Target: Stress response protein-like protein, MKVLLGIGGSDDSIRALEKTVERAANAGDDLTVAIVDNPAVERSHEDIESKVEEVLDERGVDAAVRHLDGDPGSALVDLAENEGFEQLVLGGGETSPMGKIQIGNIAEFVLLNSHVTVTLVR
Starting nanobody, numbered sequentially along the chain shown: QVQLVESGGGLVQAGDSLRLSCAASGRTVSDLPMAWFRQAPGKEREFVAAISAKRNNLYYADSVRGRFTISKDNAKNTVNLRMNSLKSEDTAIYYCAAAEGPEDIVKLIQGEGDYWGQGTQVTVSS

Predicted structure:
């Protein structure tokens, strides 16, 4: 399966990275990891890339790593649609103290705008 | 105003397939974002799959990706969940949900649906 994973460096995106790489190792997915800007997160793209490479190496997964500039939601949707990805994978949000799922702004934009099937990882 | 009724649950063995159906009344399924949720014993209710109003964009939880398919049947006014390659982890009460308007797909996926069914039990024995 041709899979695009979008991550901005939040904790839920790092959990999504770990699970998506594990799935790619087990199922043989053709994985691309797209690192996007997330102003709510203080991690640099370089730090996020280092974590991505660590997770890929641990599972022996050979995946392309991309850095996307500009509006992160638009960039993810455009990449997924223009390059023919079958799935766009995102972190599915964090549970608030009230028990509700809090989907971030990037994921919300993608959920509203993507014609590519979206998979949410929790 | 909208009523949702699930059907199709049952006891199956791991590896089997099941098809759940959610019959809607009061509104046309083409106008509603709709979703399936499930709740296993001792766990919180979790998102399974959703389908948007009109455009029928598809959304899945990672745990069911590639195994479950959500679809609408406008003629029967139903939303269906075909579940293939069932695992014991899929054992749960499955709930159908809908939201009032198309942009409410996000709040629906978050578990804040406006309309809910009573649920149908799916049990997968190993």
């Amino acid at each position: 399966m041709k899979v695009l994973l979008g991550i901005g460096g939040s904790d839920d995106s790092i959990r999504a990275l770990e699970k998506t790489v594990e799935r790619a190792a087990n199922a043989g997915d053709d994985l691309t990891v797209a690192i996007v800007d997330n102003p709510a997160v203080e991690r640099s793209h370089e730090d996020i890339e280092s974590k991505v490479e660590e997770v890929l190496d641990e599972r022996g997964v050979d995946a392309a790593v991309r850095h996307l500039d500009g509006d992160p939601g638009s960039a993810l949707v455009d990449l997924a649609e223009n390059e023919g990805f079958e799935q766009l994978v995102l972190g599915g949000g964090e549970t608030s103290p009230m028990g509700k799922i809090q989907i971030g702004n990037i994921a919300e934009f993608v959920l509203l705008n993507s014609h590519v099937t979206v998979t949410l990882v929790r | 105003q909208v009523q949702l009724v699930e059907s199709g649950g049952g006891l199956v063995q791991a590896g089997d397939s099941l098809r759940l159906s959610c019959a809607a009344s009061g509104r046309t399924v083409s106008d509603l974002p709709m979703a399936w949720f499930r709740q296993a014993p001792g766990k919180e209710r979790e998102f399974v799959a959703a389908i948007s109003a009109k455009r029928n964009n598809l959304y899945y939880a990672d745990s069911v990706r590639g195994r479950f398919t959500i679809s609408k049947d406008n003629a029967k006014n139903t939303v269906n969940l075909r579940m293939n390659s069932l695992k014991s982890e899929d054992t749960a009460i499955y709930y159908c949900a809908a939201a009032e308007g198309p942009e409410d797909i996000v709040k629906l996926i978050q578990g804040e649906g406006d309309y809910w069914g009573q649920g149908t039990q799916v049990t997968v024995s190993s």
Every structure and every binding outcome described here was computed; none was measured in the laboratory.

Round 1 tested Y59F on the starting design. What this mutation did to binding, relative to the current lead, was predicted to be a large reduction. Y59 sits in CDR2, where its side chain hydrogen-bonded to the backbone of the target's L111, a helix residue, and its ring lay against L111 and V118. F59 kept both ring contacts but lost the hydrogen bond, since phenylalanine has no hydroxyl. That loss probably explains much of the drop, although L58 and Q110 of the binder also lost contacts, with the target's T117 and I101. The starting design remained the current lead.

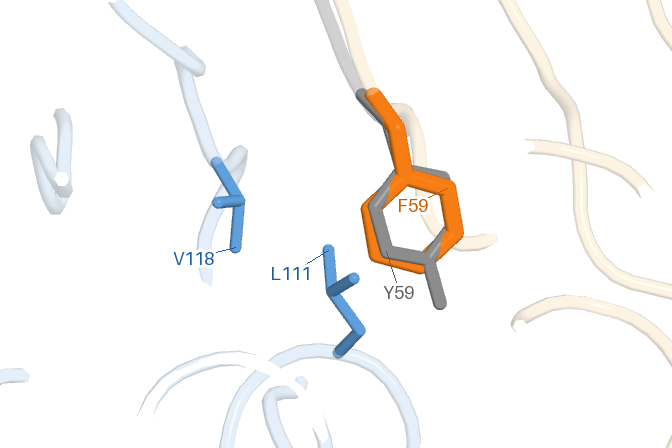
Close-up of Y59F, with the old side chain in gray, the new one in orange and the target's L111 and V118 in blue. In every panel, a dashed line is a polar contact in that particular model; the text counts only contacts that most of the models share.

Round 2 tested N57I + D114E. Under this variant, interaction with the target was predicted to be favoured, by a plain margin. In CDR2, N57 had hydrogen-bonded to the backbone of the target's S114 and rested against H115. I57 gave up the hydrogen bond and kept the H115 contact, so a greasy side chain may suit this spot. Position 114, in CDR3, had no steady target contact before or after. The two mutations were not separated, so the gain belongs to the pair. Both were carried forward in the new lead.

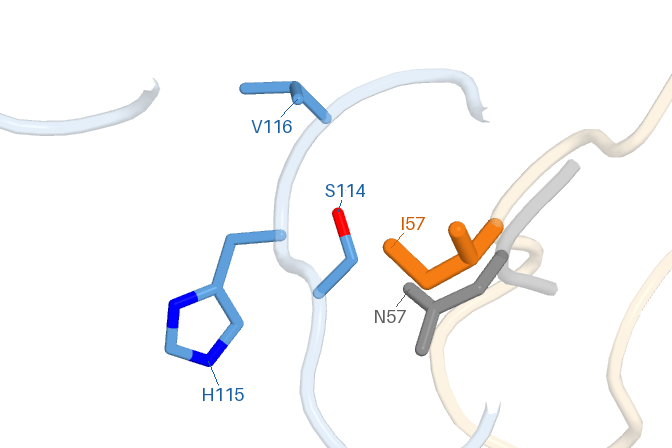
Close-up of N57I, with the target's S114, H115 and V116.

Round 3 tested L58Y + Y59H. Modeling suggested that, upon this change, the binder lost a great deal of affinity for the target, and the model no longer settled on a reliable way of docking. In the current lead, L58 touched the target's T117 and paired backbone to backbone with V118, while Y59 made the L111 and V118 contacts described above. Histidine is smaller than tyrosine and lacks its hydroxyl, which may have hurt, but the pair cannot be split. The current lead stood.

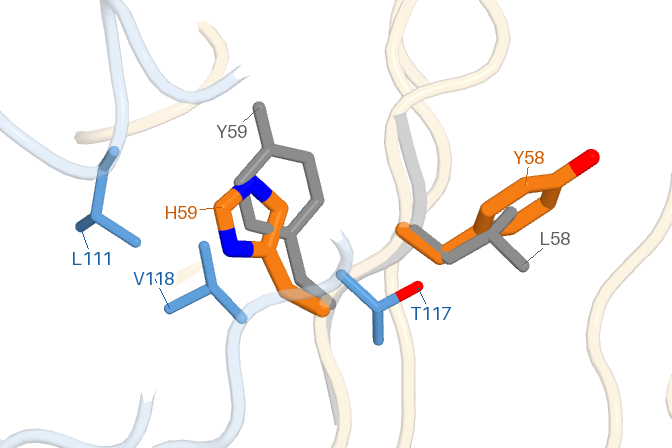
Close-up of L58Y + Y59H, with the variant laid onto the earlier design's pose and the target's L111, T117 and V118 shown.

Round 4 tested L58M + E112Q. With both in place, the binder was predicted to bind the target far more loosely, again without a dependable pose. L58 had been touching T117. E112, in CDR3, lay at the edge of the contact with the target's K100, and glutamine removed its negative charge. Either the altered side chain at 58 or the lost charge could be responsible. Neither mutation was kept.

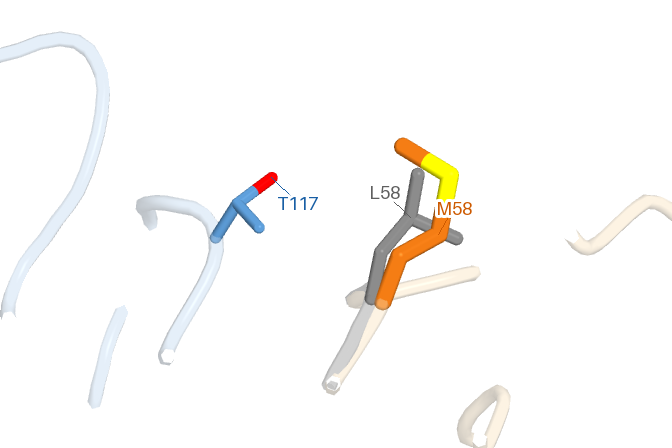
Close-up of L58M, with the variant laid onto the earlier design's pose and the target's T117 shown.

Round 5 tested R55S + E112N. What this pair did to binding, relative to the current lead, was predicted to be a large reduction. R55, in CDR2, had hydrogen-bonded to the target's H115, and serine is much too short to replace an arginine's reach. E112 again lost its charge near K100. No trustworthy docking remained from which to read new contacts, and the two effects stayed entangled. The current lead was unchanged.

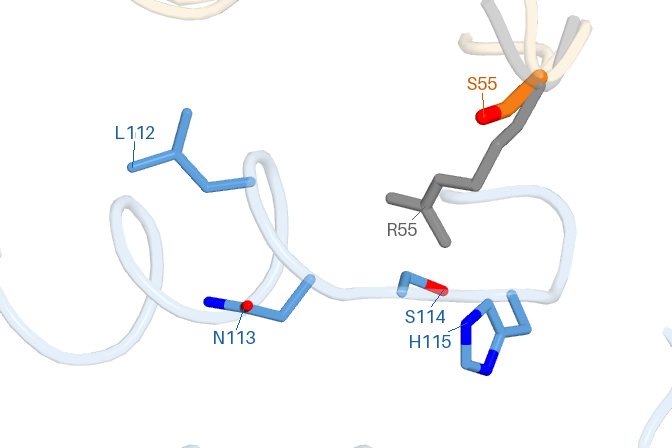
Close-up of R55S, with the variant laid onto the earlier design's pose and the target's L112, N113, S114 and H115 shown.

Round 6 tested Q110L. Under this mutation, interaction with the target was predicted to be favoured, by a plain margin. Q110, in CDR3, had hydrogen-bonded to the backbone of the target's I101 and lain against I103. L110 lost that hydrogen bond but contacted the side chains of both isoleucines. Greasy against greasy probably suits this patch better than an amide. As the only mutation in the round, Q110L can take the credit, and it joined the lead.

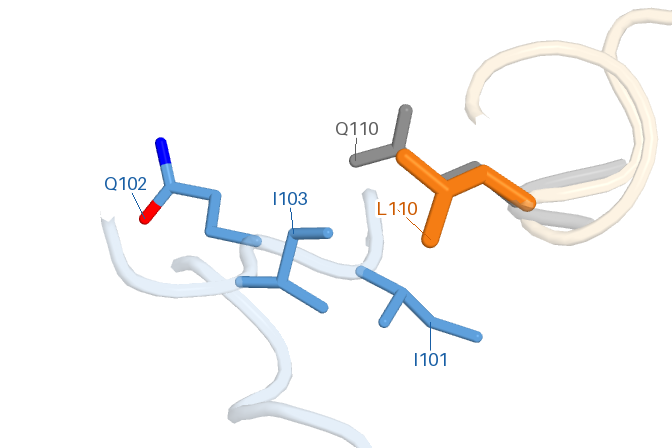
Close-up of Q110L, with the target's I101, Q102 and I103.

Round 7 tested L110I. Modeling suggested that, upon this mutation, the binder roughly retained its affinity for the target. I110 touched I101 and I103 just as L110 had, which fits a patch that asks for a hydrophobic side chain without being strict about its branching. Elsewhere, the binder's D62 gained a salt bridge with the target's R23, with no clear benefit overall. L110 stayed in the lead.

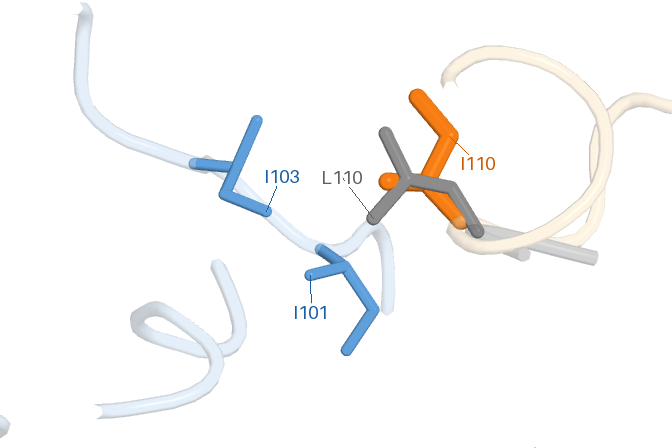
Close-up of L110I, with the target's I101 and I103.

Round 8 tested V106L. With this mutation in place, the binder was predicted to bind the target far more loosely, and its docking became unreliable. V106, in CDR3, nestled against E108, L111 and L112 on one of the target's helices. Leucine is just as greasy but larger, so the likely trouble is a lack of room. V106 was retained.

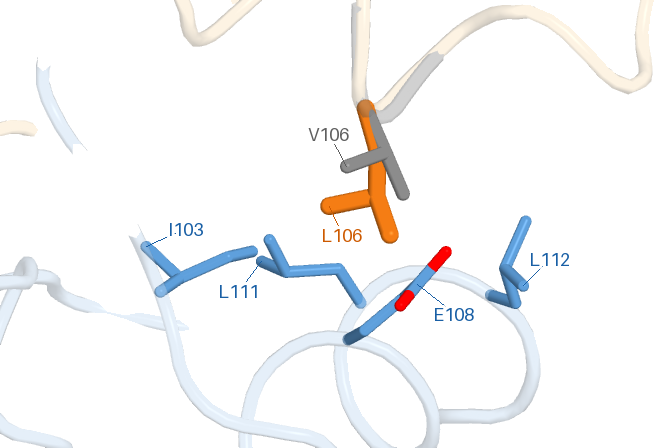
Close-up of V106L, with the variant laid onto the earlier design's pose and the target's I103, E108, L111 and L112 shown.

Round 9 tested L58S. What this mutation did to binding, relative to the current lead, was predicted to be a large reduction. Here position 58 changed alone. L58 covered the target's T117 while its backbone paired with V118. Serine is small and polar and could not provide the same greasy cover, a probable reason for the loss, though the model gave no firm pose to confirm it. L58 stayed.

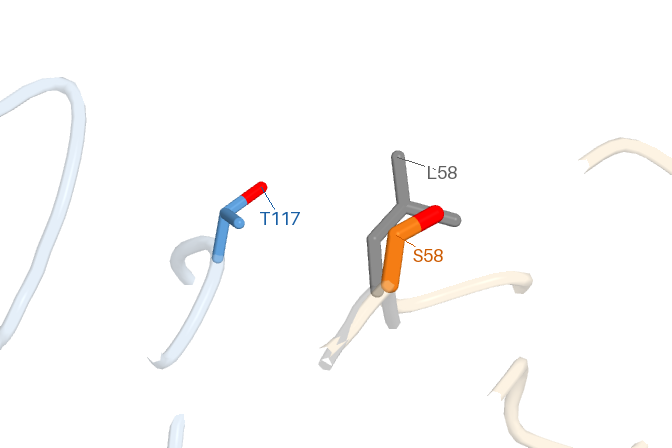
Close-up of L58S, with the variant laid onto the earlier design's pose and the target's T117 shown.

Round 10 tested E103D + E112W. Under this variant, interaction with the target was predicted to be strongly disfavoured. In the current lead, E112 formed a salt bridge with the target's K100, which an uncharged tryptophan cannot do. E103, also in CDR3, made only marginal contact with L112, and aspartate kept its charge on a shorter side chain. The lost salt bridge is the more obvious suspect, but the pair was not separated. Neither mutation was kept.

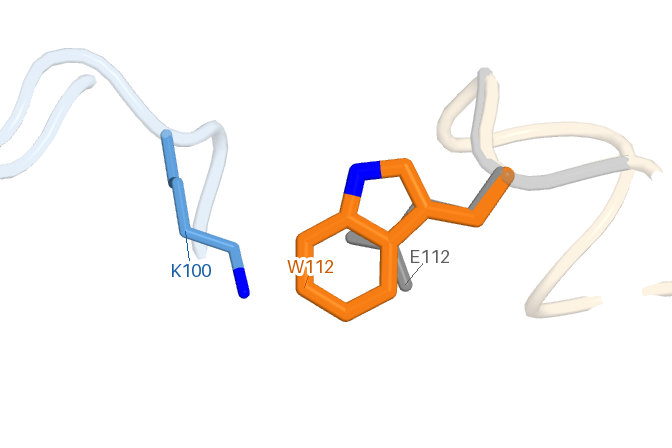
Close-up of E112W, with the variant laid onto the earlier design's pose and the target's K100 shown.

Round 11 tested I57H. Modeling suggested that, upon this mutation, the binder lost a great deal of affinity for the target. I57 had rested against the target's H115. Histidine is more polar, and probably a poorer partner there than isoleucine's hydrocarbon side chain. The predicted pose was too uncertain to say what H57 touched. I57 stayed.

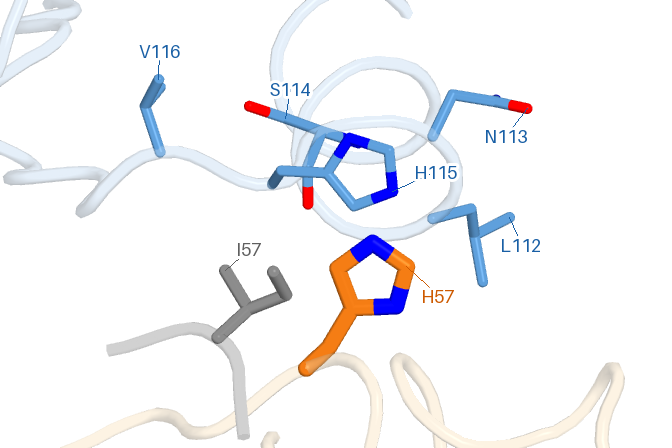
Close-up of I57H, with the target's L112, N113, S114, H115 and V116.

Round 12 tested V106I. With this mutation in place, the binder was predicted to bind the target far more loosely. I106 still touched E108, L111 and L112, so its own contacts do not explain the result. The losses lay elsewhere: R65 dropped its hydrogen bonds to the target's R23 and Q87, and I109 came away from L111. The extra bulk may have nudged the binder out of place. V106 was retained.

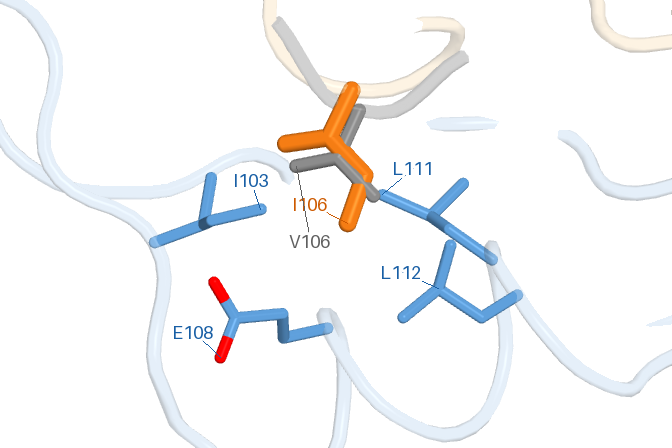
Close-up of V106I, with the target's I103, E108, L111 and L112.

Round 13 tested Y59F again, now on the improved lead. What it did to binding was once more predicted to be a large reduction. F59 touched A107 as well as L111 and V118, and F47, R55 and I57 of the binder all picked up new contacts. Against that, the hydrogen bond from position 59 to the L111 backbone was gone, L58 left T117, and V106 left E108 and L111. The missing hydroxyl is again the likeliest root. Y59 stayed.

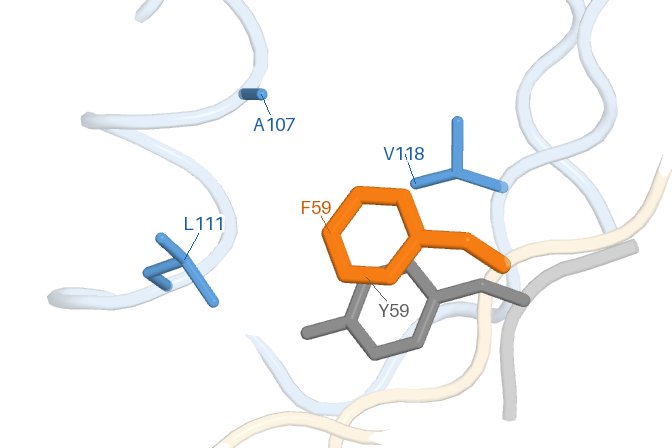
Close-up of Y59F in the later lead, with the target's A107, L111 and V118.

Round 14 tested L58S + E103Q. Under this variant, interaction with the target was predicted to be strongly disfavoured, with no dependable pose. L58S had already brought a large loss alone, which could account for this result by itself. The round therefore says little about E103Q, which removed a charge at the fringe of the contact, near L112. The current lead stood.

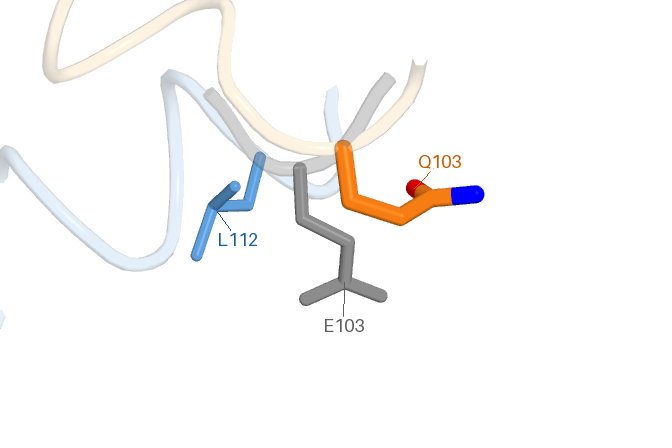
Close-up of E103Q, with the variant laid onto the earlier design's pose and the target's L112 shown.

Round 15 tested I105E. Modeling suggested that, upon this mutation, the binder lost a great deal of affinity for the target. I105, in CDR3, only grazed the target's L111 and L112, yet the change was costly. A likely reason is that glutamate brought a negative charge up to two greasy leucines. I105 was kept.

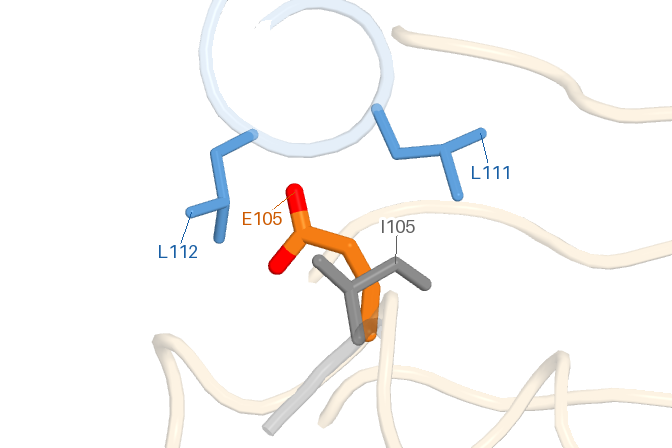
Close-up of I105E, with the variant laid onto the earlier design's pose and the target's L111 and L112 shown.

Round 16 tested R55I. With this mutation in place, the binder was predicted to bind the target far more loosely. This time position 55 changed alone. Isoleucine cannot make the hydrogen bond that R55 formed with the target's H115, which probably accounts for at least part of the loss. R55 stayed.

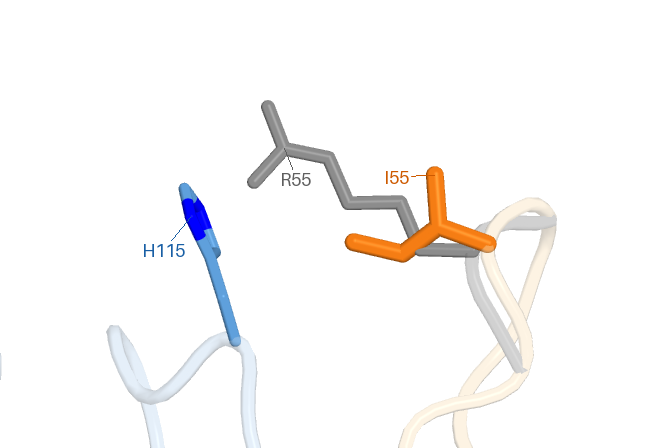
Close-up of R55I, with the variant laid onto the earlier design's pose and the target's H115 shown.

Round 17 tested I109L. What this mutation did to binding, relative to the current lead, was predicted to be a large reduction. I109, in CDR3, lay against the target's L111. Leucine has the same size and greasiness but branches differently, so shape is the probable issue, although no reliable pose showed how. I109 stayed.

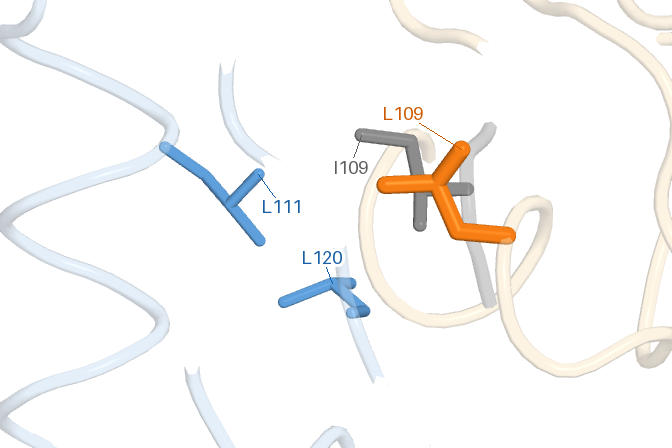
Close-up of I109L, with the target's L111 and L120.

Round 18 tested I57T. Under this mutation, interaction with the target was predicted to be strongly disfavoured. The whole pose shifted: T57 left H115 and hydrogen-bonded to the target's E81 instead, while R65 lost its hydrogen bond to Q87. Threonine is smaller and more polar than isoleucine, and probably held the H115 contact less well. I57 stayed.

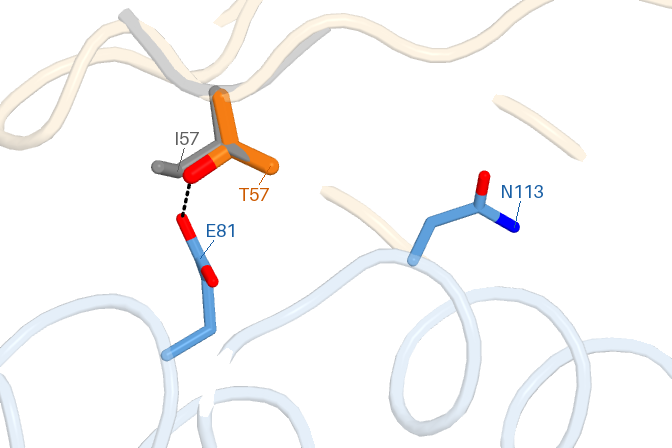
Close-up of I57T, with the old binder laid onto the new pose and the target's E81 and N113 shown.

The best design overall was therefore the lead from round 6, carrying N57I, D114E and Q110L. It was predicted to bind far better than the starting nanobody.
Final nanobody: QVQLVESGGGLVQAGDSLRLSCAASGRTVSDLPMAWFRQAPGKEREFVAAISAKRNILYYADSVRGRFTISKDNAKNTVNLRMNSLKSEDTAIYYCAAAEGPEDIVKLILGEGEYWGQGTQVTVSS

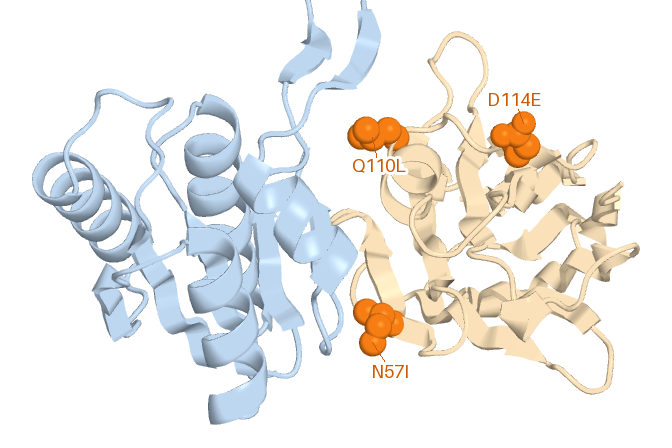
The whole final complex, with the target in pale blue, the binder in pale orange and the side chains that differ from the start as orange spheres.

For this target, the predictions favor a binder that sets snug, greasy side chains against the L111–L112 helix and the neighbouring strands, with a few well-placed polar groups. Position 59 wants a tyrosine, for both its ring and its hydroxyl; phenylalanine failed twice. Position 58 wants leucine over T117: serine failed alone, while methionine and tyrosine failed only in pairs. Position 55 wants arginine to reach H115; isoleucine failed alone, and serine failed in a pair. Beside H115, position 57 favors isoleucine over histidine or threonine, though its advantage over the original asparagine was never separated from D114E.

In CDR3, position 106 wants valine and nothing larger, and position 109 prefers isoleucine to leucine. Position 110 is more forgiving: leucine beat glutamine, and isoleucine did about as well as leucine. An acid at position 105, facing the leucines, is best avoided. Keeping E112 opposite K100 looks sensible, but its replacements were tried only alongside other mutations, so its worth is unproven, as is that of E103. Y60, D62 and R65 also contact the target in the final model, but were never varied.